# A nanobody against the DNA binding domain of 6-O-methylguanine DNA methyltransferase

The target is the DNA binding domain of 6-O-methylguanine DNA methyltransferase from Actinomycetes.

Target sequence: MGDHRRVRDVAEDYVEAVLDLVAQIPPGRASTYGVIAEAARERTGRGSARTVGRVMALYGSDVPWWRVVTASGAAAERVAGRALEALRAEGVPLTAHDPPRVDLREAGWEPGEETEPAQM

Starting nanobody, numbered sequentially along its chain: QVQLQESGGGLVQAGGSLRLSCTTSGRTSSINAVSWFRQAPGEEREFVGAIGRSSGSAYYADSVKGRFTISRDNAKNTFYLQMNSLKTEDTAVYYCAALVLEPIGNMFVPDVYWGQGTQVTVSS

All structures and binding changes here are computed predictions, not measurements.

## CDR3 and the target's helices

Trial 1 makes the edit N106H in the binder's CDR3 loop, where N106 forms a backbone hydrogen bond to target S61. The N106H variant is predicted to bind about as strongly as the start, which remains the running best. Histidine keeps the same bond, likely because a backbone contact depends little on the side chain.

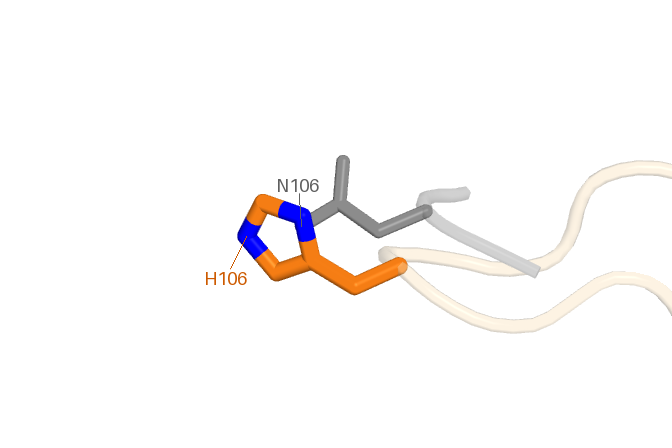
N106H, with the old side chain gray and the new one orange; target residues, blue in close-ups, are too distant to appear here. In every panel, a dashed line is a polar contact in that particular model; some don't hold up in repeat predictions, and the text doesn't count them.

Trial 2 tries L99R, replacing a leucine that rests against target A86 and E90. As a result, much of the predicted affinity is lost. The variant has no reliable pose. Arginine might seem a natural partner for glutamate, but this spot may suit a compact, nonpolar side chain better than a long, charged one.

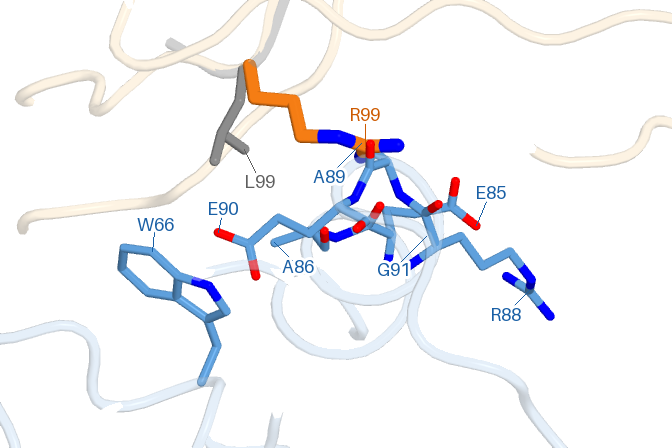
L99R laid onto the earlier pose, near target W66, A86, A89 and E90.

Trial 3 pairs F108V with P110I. The backbone of F108 hydrogen-bonds to target S61 and W65, while P110 nestles against target W65, W66 and A86. Swap in both and the nanobody ends up a far weaker binder in the prediction, with no dependable placement. Proline restricts the backbone and often stacks well on tryptophan, so removing it could cost both shape and packing, though F108V may share the blame.

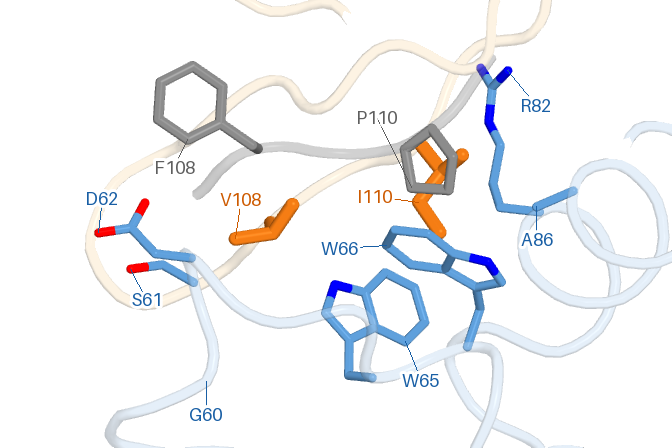
F108V and P110I among target S61, W65, W66 and A86.

Trial 4 combines N106Y, V109W and V112I. N106 bonds to target S61, V109 leans on target R82, and V112 meets target E85 and A89. This variant is expected to bind much less strongly. Its position on the target is uncertain. All three side chains grow, so crowding is plausible, but no single edit can be blamed.

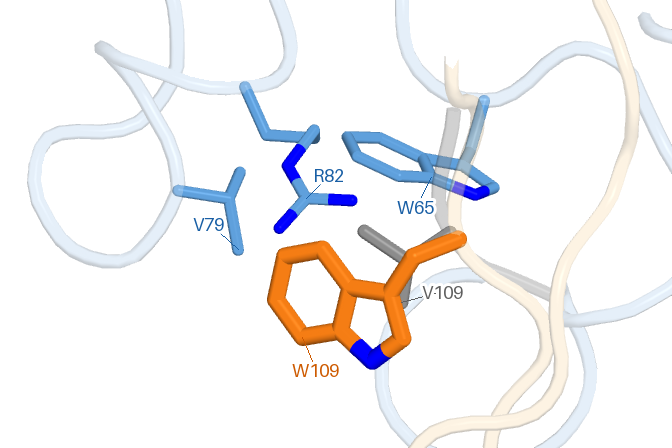
V109W beside target W65, V79 and R82.

## CDR2 and CDR3 around target E90

Trial 5 tests Y59K in CDR2. The binder's tyrosine lies across target P27, G28, E90 and P117 and hydrogen-bonds to the backbone of E90. With Y59K, modelled affinity is lost. No clear pose emerges, and flexible lysine is presumably a poor substitute for a flat ring carrying a precisely placed hydroxyl.

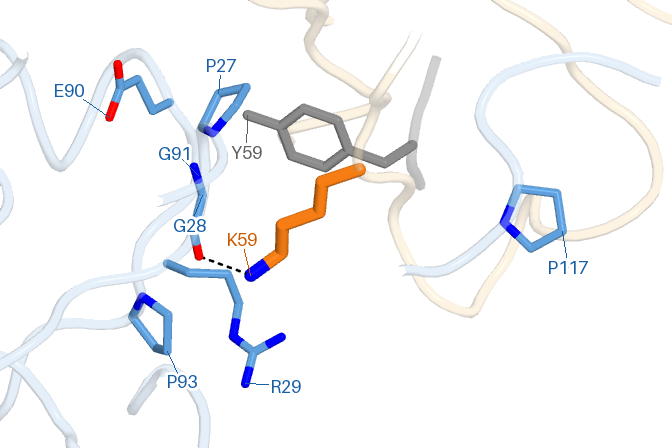
Y59K with target P27, G28, E90 and P117.

Trial 6 brings together Y59L, L99R and P110Y. Both Y59 and L99 touch target E90, and P110 sits against the target's adjacent tryptophans. Put these in and the binder is expected to end up far weaker. It cannot be placed with confidence. L99R alone already causes a large predicted drop, so this says little about the other edits.

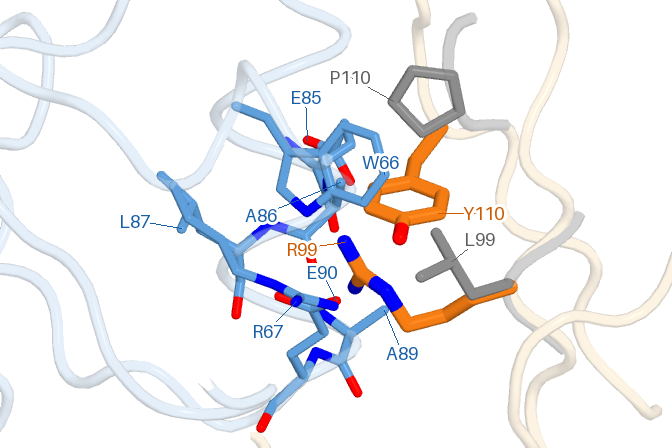
P110Y and L99R overlaid on the earlier pose, with target W66, R67, A86 and E90.

## CDR1 near target P27

Trial 7, still working from the starting design, makes A33L in CDR1, where alanine has no consistent contact with the target. The A33L variant is predicted to bind much more strongly and becomes the running best. Leucine reaches target P27, and the backbone of binder P110 gains a hydrogen bond to target R82. The longer nonpolar side chain likely fills space that alanine leaves empty, and may help CDR3 settle too.

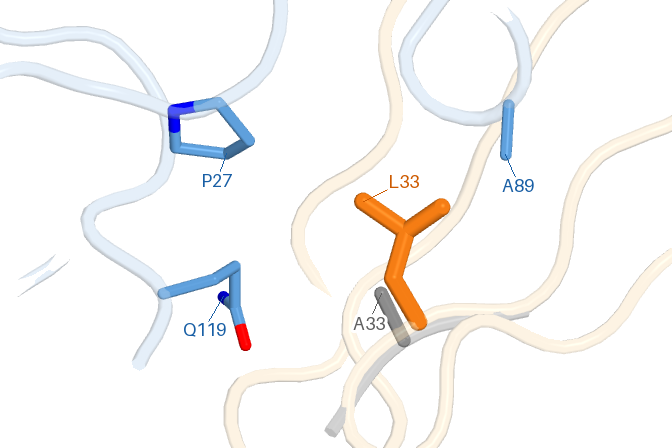
A33L next to target P27, A89 and Q119.

## CDR3 along target S61 and R82

Trial 8 adds F108L and D111E. F108 makes backbone bonds to target S61 and W65, while D111 only grazes target R82. As a result of these edits, predicted affinity is gained, and both join A33L in the running best.

E111 forms a salt bridge with target R82, whereas L108 just brushes target S61, D62 and W65. Binder L33 picks up target E90, while packing is lost between binder V109 and target V79 and between binder P110 and target R82. Glutamate's extra reach may explain the gain, but the edits are not tested separately.

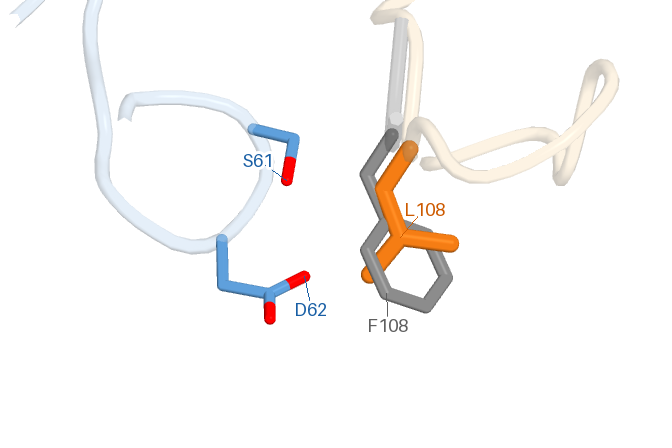
F108L alongside target S61 and D62.

Trial 9 makes N106G, M107K and E111S. In the running best, N106 skims target S61, M107 rests on it, and E111 pairs with target R82. Swap in these edits and the nanobody is predicted to bind much like the running best, so they are not kept. G106 still skims S61, K107 touches target S61 and W65, and S111 hydrogen-bonds to R82. Either the salt bridge is dispensable or the new contacts compensate for it.

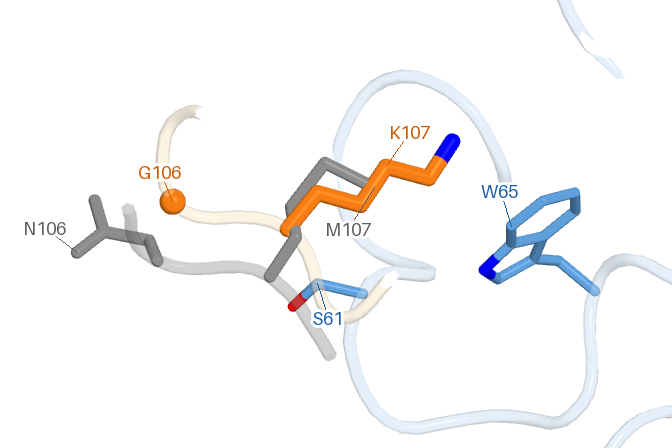
M107K and N106G near target S61 and W65.

## The CDR2 and CDR3 sides of the interface

Trial 10 combines S57A, V109W and P110F. S57 has no regular partner, V109 contacts target R82, and P110 fits against target W65, W66 and A86. The variant is expected to bind far less strongly than the running best. With no trustworthy pose, one can only infer that neighbouring aromatic side chains may be too bulky for this stretch of CDR3.

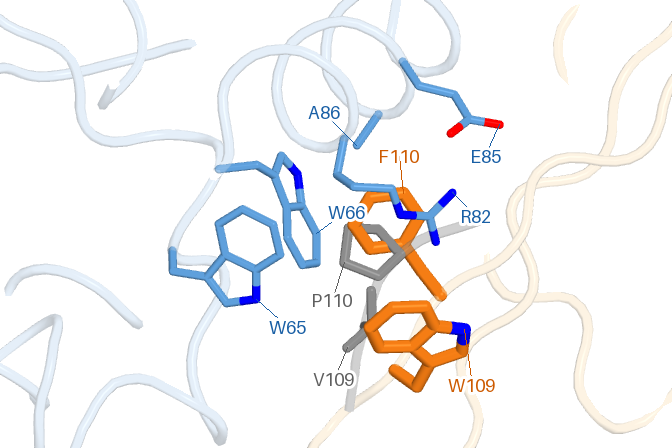
P110F and V109W among target W65, W66, R82 and A86.

Trial 11 pairs A58F, at a position with no lasting target contact, with P110W, which replaces the proline lying against target W65, W66 and A86. As a result, computed affinity falls sharply. The binder adopts a different pose, with F58 on target E12, V15 and E16, and W110 on the target's T51, R54, V55, L58 and Y59. Tryptophan may not fit the proline's niche, and the new contacts apparently do not make up for leaving it.

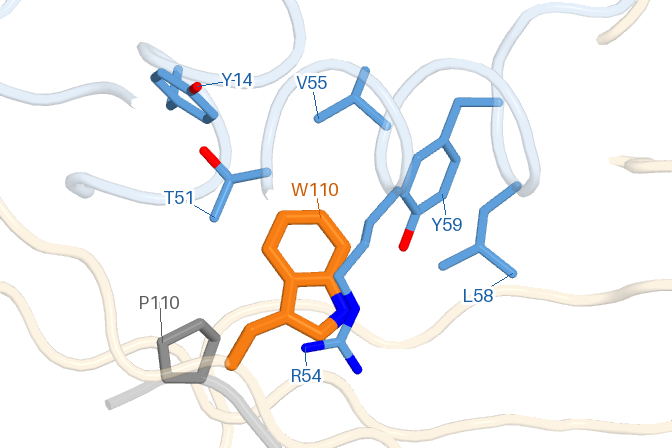
P110W with the old binder laid onto the new pose, near target T51, R54, V55 and L58.

Trial 12 tries S57M, Y59W and E111W. S57 lacks a steady contact, Y59 covers target P27, G28 and E90 and bonds to the backbones of the latter two, and E111 bridges to target R82. Swap these in and the nanobody ends up a weaker predicted binder.

M57 and W59 both reach target P117, and W59 keeps P27 and the E90 bond but loses G28. W111 lies against R82 with no charge to offer. Binder M107 gains target R78 and V79, while L33 leaves target P27. The added packing seems not to repay the lost polar contacts.

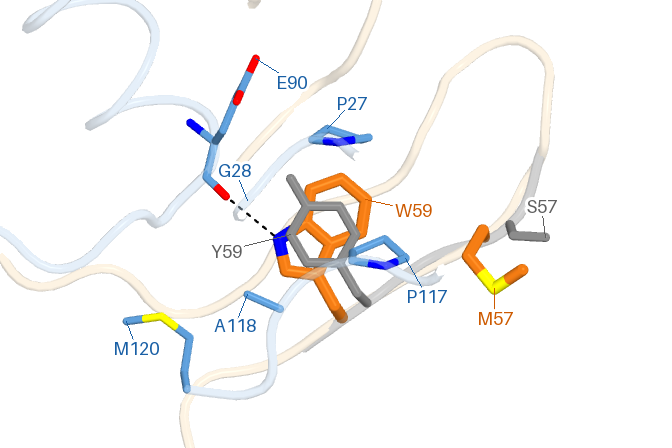
Y59W and S57M with target P27, G28, E90 and P117.

## The loops around target R67, P27 and E90

Trial 13 makes N32Y, G52I and E111D. N32 lightly touches target R67, G52 has no stable contact, and E111 holds the salt bridge to target R82. This variant is predicted to bind more strongly, and it becomes the running best.

The pose shifts. Y32 hydrogen-bonds to R67, I52 grazes target P27, and D111 keeps the salt bridge despite sitting near the like charge of target E85. Binder L108 gains target W66, while L33 loosens from target P27 and E90. Tyrosine's longer reach is a plausible contributor, though the gain belongs to the set.

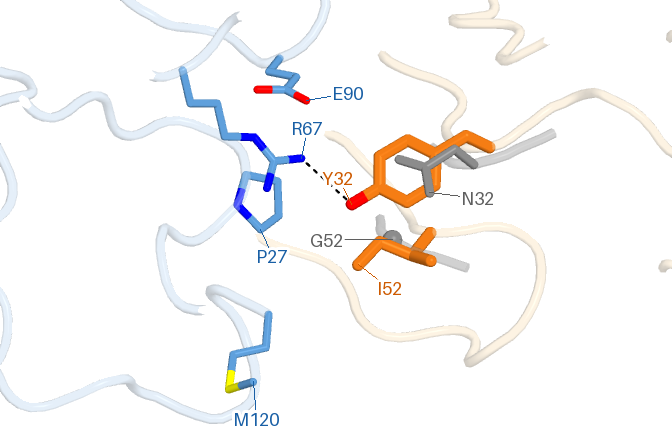
N32Y and G52I near target P27, R67 and E90.

Trial 14 combines L33R, S55Y and V112H. L33 now only brushes target P27, A89 and E90, S55 has no steady partner, and V112 sits on target E85 and A89. With these edits, a great deal of predicted affinity is lost. No convincing pose remains. Larger polar side chains may sit badly at the two nonpolar positions, but there are no contacts to confirm this.

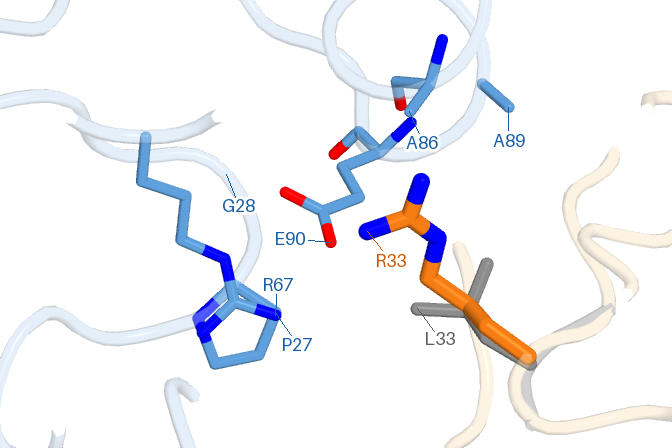
L33R placed on the earlier pose, with target P27, R67, A89 and E90.

Trial 15 makes Y59F, removing the hydroxyl from the binder tyrosine that covers target P27, G28 and E90 and bonds to the E90 backbone. Swap in Y59F and the binder is expected to end up weaker, so the running best stands. Phenylalanine retains only the P27 contact, suggesting that the hydroxyl both supplies a hydrogen bond and holds the ring in place.

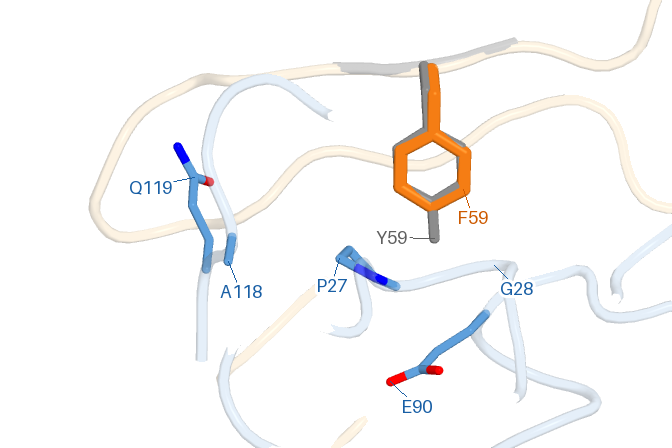
Y59F beside target P27, G28 and E90.

## What this target wants from a binder

The best design overall comes from trial 13 and is predicted to bind far more strongly than the start, with a confidently modelled interface. It carries N32Y, A33L, G52I and F108L, with position 111 back at aspartate.

Final sequence: QVQLQESGGGLVQAGGSLRLSCTTSGRTSSIYLVSWFRQAPGEEREFVGAIIRSSGSAYYADSVKGRFTISRDNAKNTFYLQMNSLKTEDTAVYYCAALVLEPIGNMLVPDVYWGQGTQVTVSS

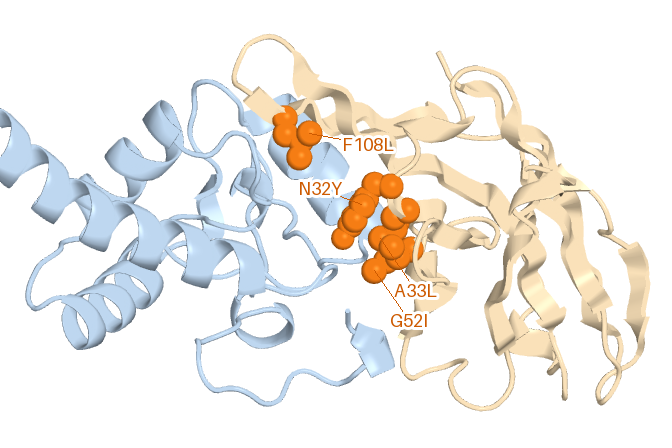
The final complex, with the target pale blue, the binder pale orange and side chains that differ from the start as orange spheres.

The predictions favor a CDR3 that lays modestly sized nonpolar side chains against the target's helices: L99 on A86 and E90, L101 and L108 on W66, P110 on W65, W66 and A86, V109 on R82, and V112 on E85 and A89. Binder S35, F37 and F47 meet target A89 to G91, though no trial tests them.

Around that core, they favor tyrosine at binder position 59 for both its ring and its hydroxyl, and leucine at 33, the only gain traced to a single edit. Y32 facing target R67 and an acidic or small polar residue at 111 facing target R82 also look suitable, on evidence from combined edits. Position 106 appears to tolerate histidine or glycine.

The predictions argue against arginine at 99 and against replacing binder Y59. Every variant with a larger residue at 110 or tryptophan at 109 also fares far worse, though always alongside other edits, so the safer choice is to keep that part of the loop compact.